Q: A tryptophan on a strand marks this site on a DUF2513 domain-containing protein from Bacillus, and the binder is a nanobody.

The target: MKLNHDCVRLLMLEFEEKLGLNDDICLSDIKSSKIADKFGQDETIYCVTKLIETEYLIGSIQRGGNEIWDIIVSSISFSGHEFLDNIRDDGIWKDTKAKISQLASVSLPTVSQVAAAFIKSRIGL

The starting nanobody: QVQLVESGGGSVQAGGSLRLSCAASGSLSSVYRIGWFRQAPGKEREGVAALKVSDGETYYANSVKGRFTVSLDNAKNTVYLQMNSLKPEDTALYYCAALVVNPIRTPSGLVTYYWGQGTQVTVSA

Predicted structure:
């Protein structure tokens, strides 16, 4: 599956909103989220697993018989917050997507770097 | 800490049934999920069946769905695995496992598994 950058962004914003200091989000919460309503459960779960694997999210993927039985997300990591801060502004995100739309595949770090460049330009750096 | 003791393993012919039991010492109130893993010689340990303690939601590997049933007796602190329609491929050492979400999130992990010593199941053709 390709990593959907819009899904990733909306997931990070949702987790920032819902994760308090002592909160956890589980797989059933992910499946019933408005992000899953918009993108489908499989695409949304895939994005969450990749955000955990890249350590943008602090969480655990629990498997049985090579299937995902549950996911626990406890927090956004420091690097996850840096990524989110670069892509949270709607105008920056629109510009970032327009810039990268000409490419076949772009990594999340590259997406973050492009967004950071637009931020620097907007503030005169 | 959770201590787990399995019983009920044995030998049976294909098509037969067995019921495994796992007695837990201590309270299950700290346990997030409890269930069964298995390991055949030369293979990786795999999840077979589990249940979420808080609401009783069950999980099954596709290879056992419809044949195996996991259940919890809260009064006895005992989890069961009813295994029906057994196949030679079900031959393995079966482990009871309890998953606890760590109250203090450490670099070593968000979750801890507690394991029993295992009980052998052998299914002859």
């Amino acid at each position: 599956m390709k990593l959907n950058h819009d899904c990733v962004r909306l997931l990070m914003l949702e987790f920032e909103e819902k994760l308090g200091l002592n909160d956890d989000i589980c797989l059933s919460d992910i499946k019933s989220s408005k992000i899953a309503d918009k993108f489908g459960q499989d695409e949304t779960i895939y994005c969450v697993t990749k955000l955990i694997e890249t350590e943008y999210l602090i969480g655990s993927i629990q498997r049985g018989g090579n299937e995902i039985w549950d996911i626990i997300v406890s927090s956004i990591s420091f690097s996850g917050h840096e990524f989110l801060d670069n892509i949270r502004d709607d105008g920056i995100w629109k510009d970032t997507k327009a810039k990268i739309s000409q490419l076949a595949s772009v990594s999340l770090p590259t997406v973050s770097q492009v967004a950071a460049a637009f931020i620097k330009s907007r503030i005169g750096l | 800490q959770v201590q787990l003791v399995e019983s009920g393993g044995g030998s049976v012919q294909a098509g037969g049934s067995l019921r495994l039991s796992c007695a837990a010492s201590g309270s299950l109130s700290s346990v997030y999920r409890i269930g069964w893993f298995r390991q055949a010689p030369g293979k990786e340990r795999e999840g077979v069946a589990a249940l979420k303690v808080s609401d009783g939601e069950t999980y099954y590997a596709n290879s056992v769905k419809g044949r195996f049933t996991v259940s919890l007796d809260n009064a006895k602190n005992t989890v069961y695995l009813q295994m029906n329609s057994l196949k030679p491929e079900d031959t393995a050492l079966y482990y009871c496992a309890a998953l606890v979400v760590n109250p203090i999130r450490t670099p070593s992990g968000l979750v801890t598994y507690y394991w029993g010593q295992g009980t052998q199941v052998t299914v002859s053709a």

How do they meet?

A: Every structure and binding effect here is inferred by computation, not observed. Numbering is sequential along each chain, not an antibody scheme.

In CDR1, Y32 and R33 engage the target's D70, while A50 and Y59 in CDR2 lie against its tryptophan, W69. Framework G47 and N62 hydrogen-bond to target G65 and E67. In CDR3, L99 meets target Q62, R105 pairs with D24, and L110 rests on G59 and S60.

Q: Is the G109S/L110N variant expected to keep, gain or lose binding?

A: It likely gains binding, and becomes the current lead. Leucine offered only packing, whereas N110 hydrogen-bonds to the target's S60 and S74 and to the backbone of S60 and I72. An amide, both donor and acceptor, seems to suit this polar patch. Position 109 has no stable contact before or after, though the two effects are not separated.

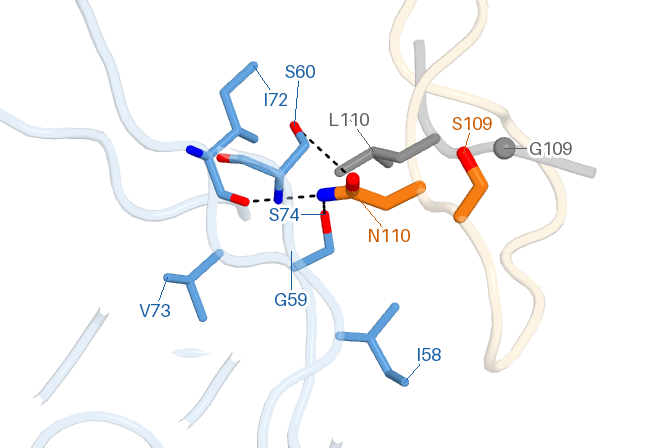
G109S/L110N near target G59, S60, I72 and S74, with old side chains gray, new ones orange and target residues blue. Each close-up shows one of several predicted models, with close polar atoms joined by dashes; the text goes by what most predictions agree on, which may be fewer bonds.

Q: What does R105K do to target engagement?

A: It probably strengthens it, and is carried forward. Lysine keeps the salt bridge to target D24 and the contact with S74, giving up a hydrogen bond to the L21 backbone. These contacts do not explain the gain.

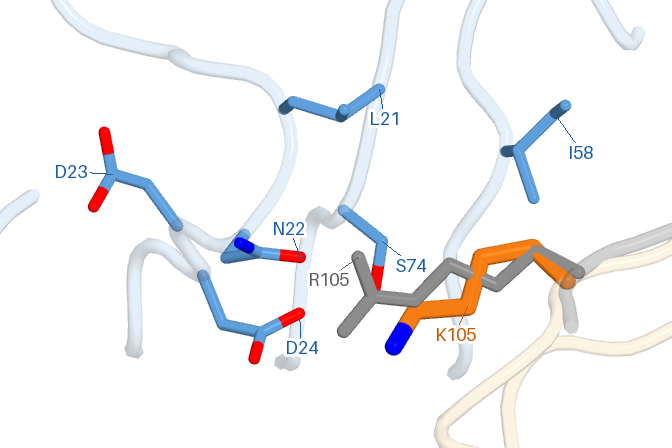
R105K near target L21, D24 and S74.

Q: Is N110R a better binder than the current lead?

A: No, it is predicted to be far poorer. No reliable pose emerges. Arginine may be too long to reproduce asparagine's hydrogen bonds to the target's strands.

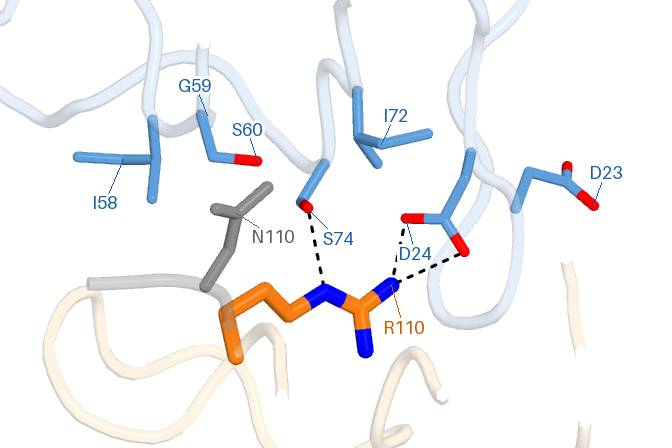
N110R near target S60, I72 and S74.

Q: Should P107N/N110S keep, gain or lose binding?

A: It likely loses binding. Either residue at 107 only grazes target I58. S110 retains the contact with target G59 and the S60 backbone bond, but drops asparagine's other hydrogen bonds, a plausible source of the loss.

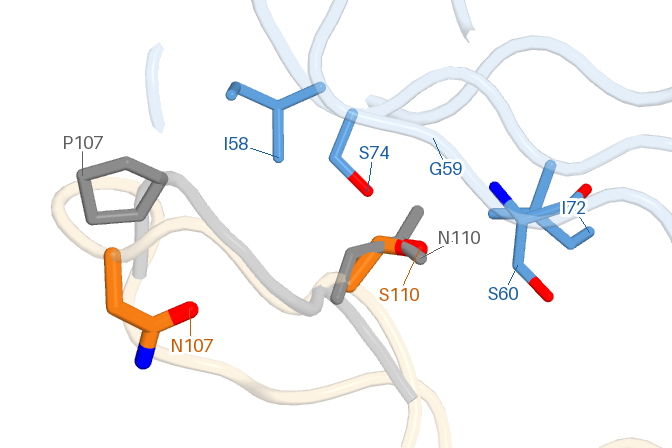
P107N/N110S near target I58, G59 and S60.

Q: What is the consequence of P107M/V111H?

A: Probably much weaker engagement, with no dependable pose to inspect. In the current lead, P107 brushes target I58 and V111 sits against S60. Removing proline might loosen CDR3, or histidine might fit badly.

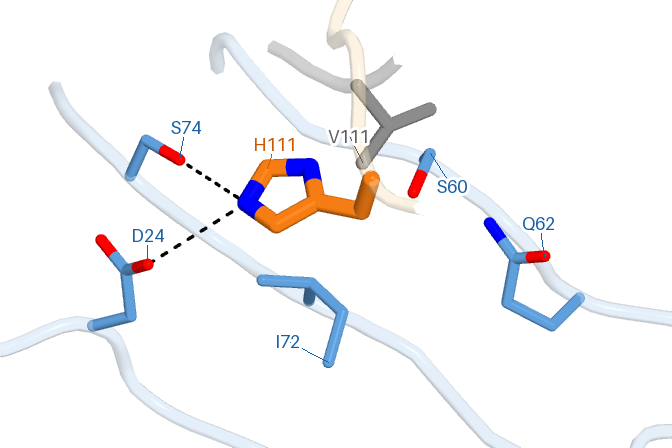
V111H near target S60, Q62 and I72.

Q: Does Y59A/L99S bind better than the current lead?

A: No, it is modelled as far poorer. A59 still touches target W69, but offers a methyl group in place of a ring. S99 trades packing against target Q62 for a hydrogen bond. Lost nonpolar surface at either position could be responsible.

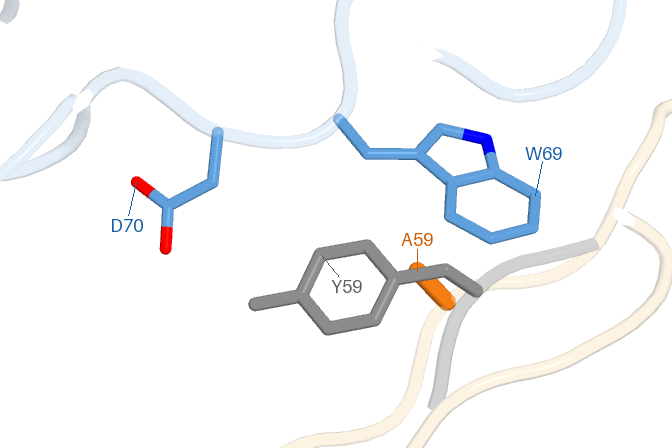
Y59A near target W69 and D70.

Q: Would Y32F/Y59R keep, gain or lose binding?

A: It likely loses binding. F32 touches target C26 and I72 but cannot hydrogen-bond to D70. R59 stays against target W69, bonds to its backbone, reaches L27 and pairs with D70. Binder F37 and Y113 also gain contacts, while G47 loses its backbone bond to target G65. The additions apparently fail to offset the losses.

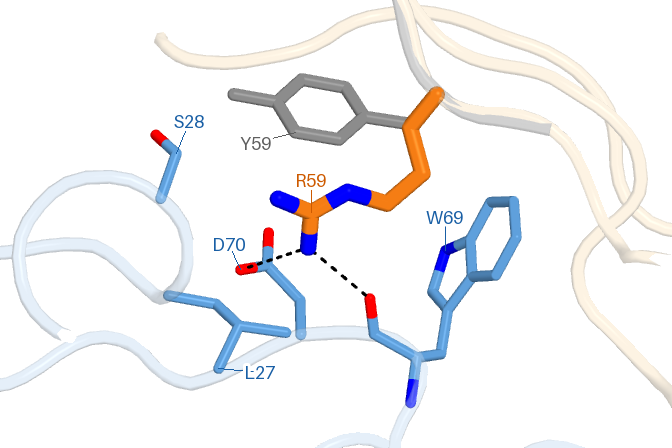
Y59R near target L27, W69 and D70, with the old binder laid onto the new pose.

Q: How does T106V affect engagement?

A: It probably weakens it greatly, and the complex cannot be placed with confidence. T106 hardly meets target I58, so contacts offer no explanation. Its hydroxyl, which valine replaces with a methyl, may help shape CDR3.

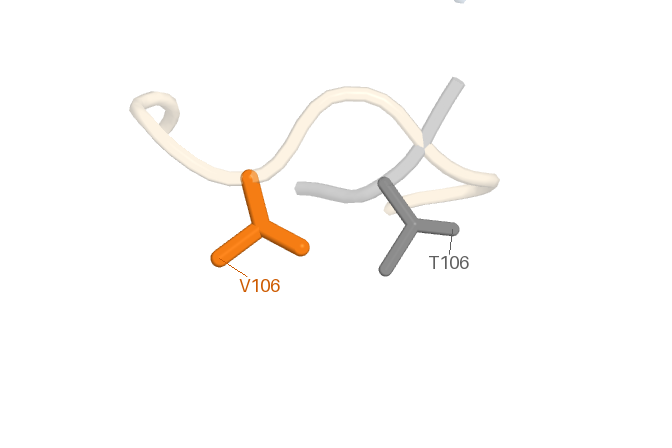
T106V, with no target residue close enough to draw.

Q: Is R33M better than the current lead?

A: Yes, it is predicted to bind better, and is kept. Position 33 exchanges a salt bridge to target D70 for packing against Q62. Binder K52 now pairs with D70, Y32 packs against it, and binder K65 pairs with target E67. A neutral, flexible side chain may let these charges find better partners.

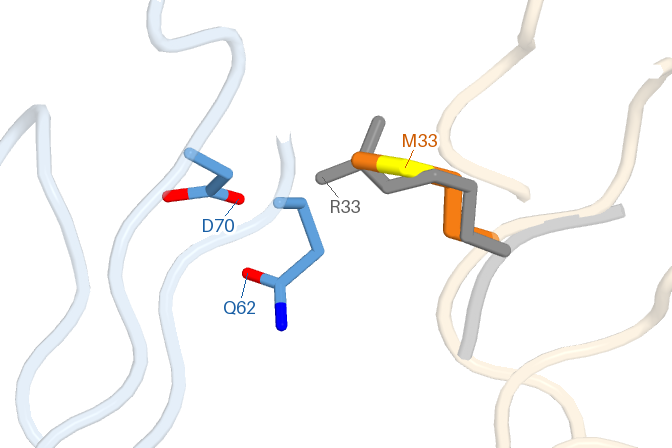
R33M near target Q62 and D70.

Q: Is T106Q/S109D expected to keep, gain or lose binding?

A: It likely loses binding. Both original residues skim target I58; now Q106 skims E55 and D109 has no lasting partner. The pose shifts, bringing binder M33 and F37 onto target W69 but breaking the framework's links to target G65 and E67, which may be the cost.

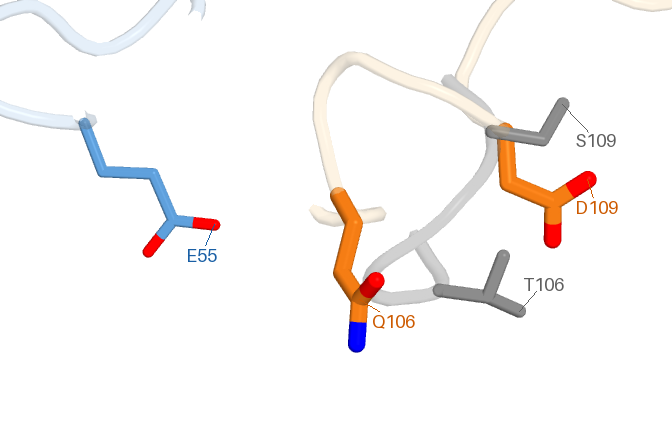
T106Q/S109D near target E55, with the old binder laid onto the new pose.

Q: What follows from K52R?

A: Probably much weaker engagement. K52 forms a salt bridge with target D70, and arginine yields no trustworthy pose despite having the same charge. Side-chain shape presumably matters too.

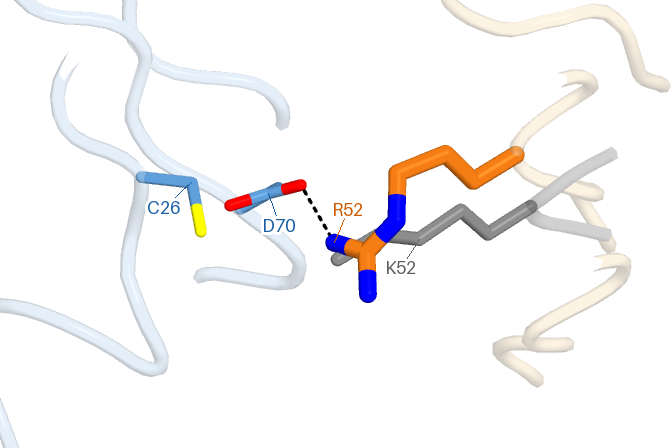
K52R near target C26 and D70.

Q: Does Y32L/M33L improve on the current lead?

A: No, its computed binding is far poorer. L32 keeps target I72 but loses both the hydrogen bond and the packing with D70, while L33 still meets Q62. Binder G47 and V111 also lose their contacts. Losing tyrosine's hold is a plausible cause, though neither mutation is isolated.

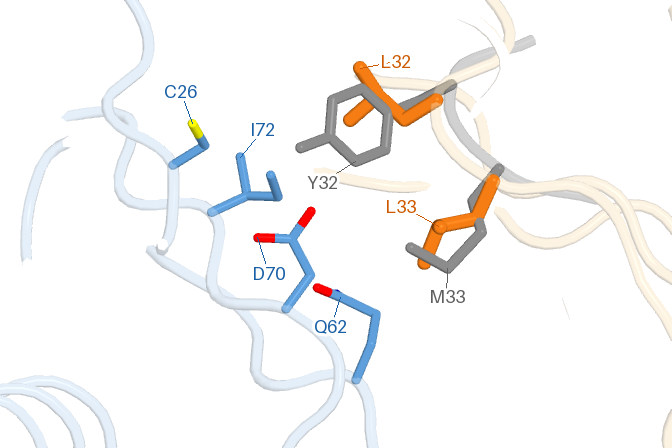
Y32L/M33L near target Q62, D70 and I72.

Q: Should M33S keep, gain or lose binding?

A: It likely loses binding. Serine hydrogen-bonds to target Q62 where methionine packed. CDR3 contacts rearrange, and the framework's hydrogen bonds to target G65 and E67 disappear. Together with the arginine result, this suggests that methionine's packing serves better than a polar contact here.

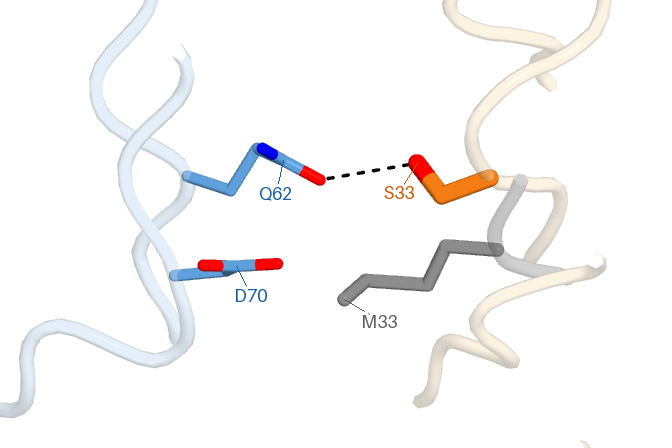
M33S near target Q62 and D70.

Q: What does L99K/V101L do to engagement?

A: It probably weakens it sharply. Leucine at 99 lay against target Q62, whereas lysine only grazes S60, Q62 and I72. L101 keeps valine's contact with target I72 and adds D24, and binder G47 loses its backbone bond. An unpaired charge at 99 or extra bulk at 101 could be at fault.

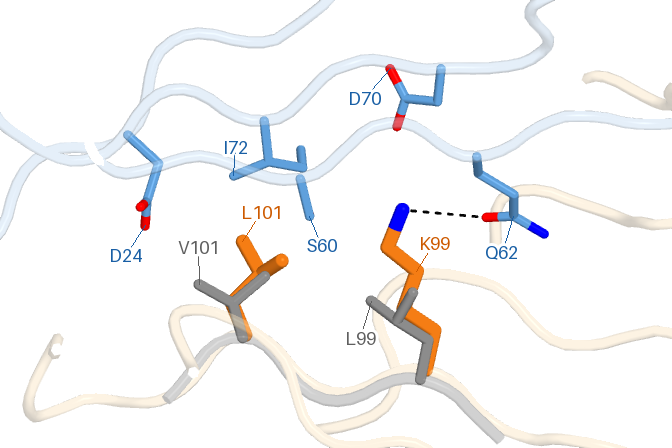
L99K/V101L near target D24, Q62 and I72.

Q: Is N110S alone better than the current lead?

A: No, it is predicted to be poorer. Serine keeps only the contact with target G59, and new contacts from binder K105 and V111 do not compensate. With arginine also faring badly, asparagine's reach and hydrogen bonding appear well matched to this spot.

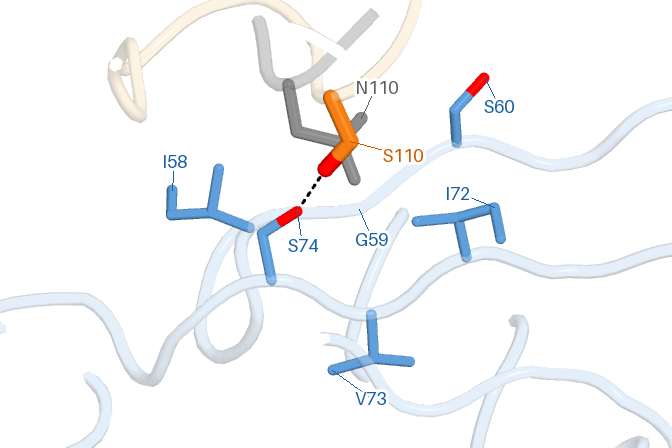
N110S near target G59, S60, I72 and S74.

Q: Would Y32F alone keep, gain or lose binding?

A: It likely loses binding. The ring still lies against target D70 and I72, but the hydrogen bond to D70 is gone. Only the hydroxyl is removed, which points to that bond as valuable.

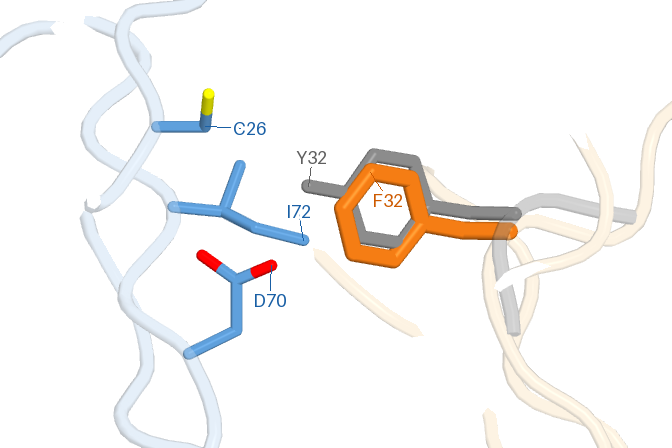
Y32F near target C26, D70 and I72.

Q: How does Y59M/P103K affect engagement?

A: It probably strengthens it, and both mutations join the current lead. M59 lies against target W69 as tyrosine did, position 103 makes no stable contact either way, and binder V111 leaves target S60. Methionine may mould well to the indole ring, but the contacts do not establish why the pair helps or which mutation matters.

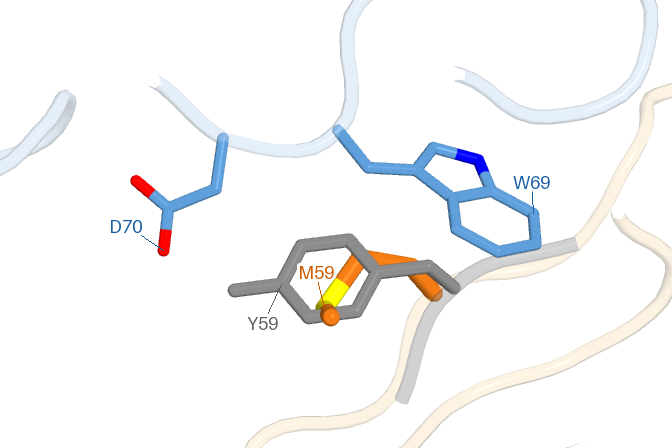
Y59M near target W69 and D70.

Q: Which design is best overall?

A: The one carrying R33M/Y59M/P103K/R105K/G109S/L110N. It is predicted to bind far better than the start, with a confidently modelled interface.

Its sequence: QVQLVESGGGSVQAGGSLRLSCAASGSLSSVYMIGWFRQAPGKEREGVAALKVSDGETMYANSVKGRFTVSLDNAKNTVYLQMNSLKPEDTALYYCAALVVNKIKTPSSNVTYYWGQGTQVTVSA

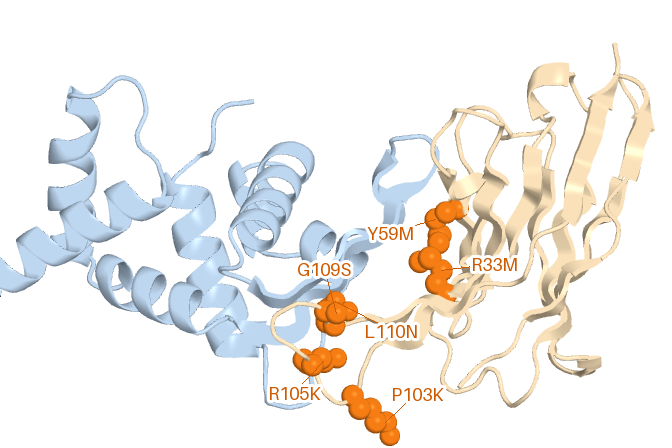
The whole final complex, with the target pale blue, the binder pale orange and side chains that differ from the start as orange spheres.

Q: What does this target want from a binder?

A: The predictions favor closely fitted polar contacts: asparagine at binder position 110 for the target's S60, I72 and S74, tyrosine at 32 and lysine at 52 for its D70, and lysine at 105 for its D24. Around these they favor nonpolar packing, with methionine at binder position 33, A50 and M59 against target W69, L99 against Q62 and V101 against I72. The support for 59, 99 and 101 comes only from paired mutations, and A50 is never varied.

They disfavor arginine at binder positions 52 or 110, serine at 33 or 110, and losing the hydroxyl of Y32 or T106, even though T106 scarcely reaches the target. They also favor preserving the backbone bond between binder G47 and target G65, whose loss accompanies several variants with weaker predicted binding.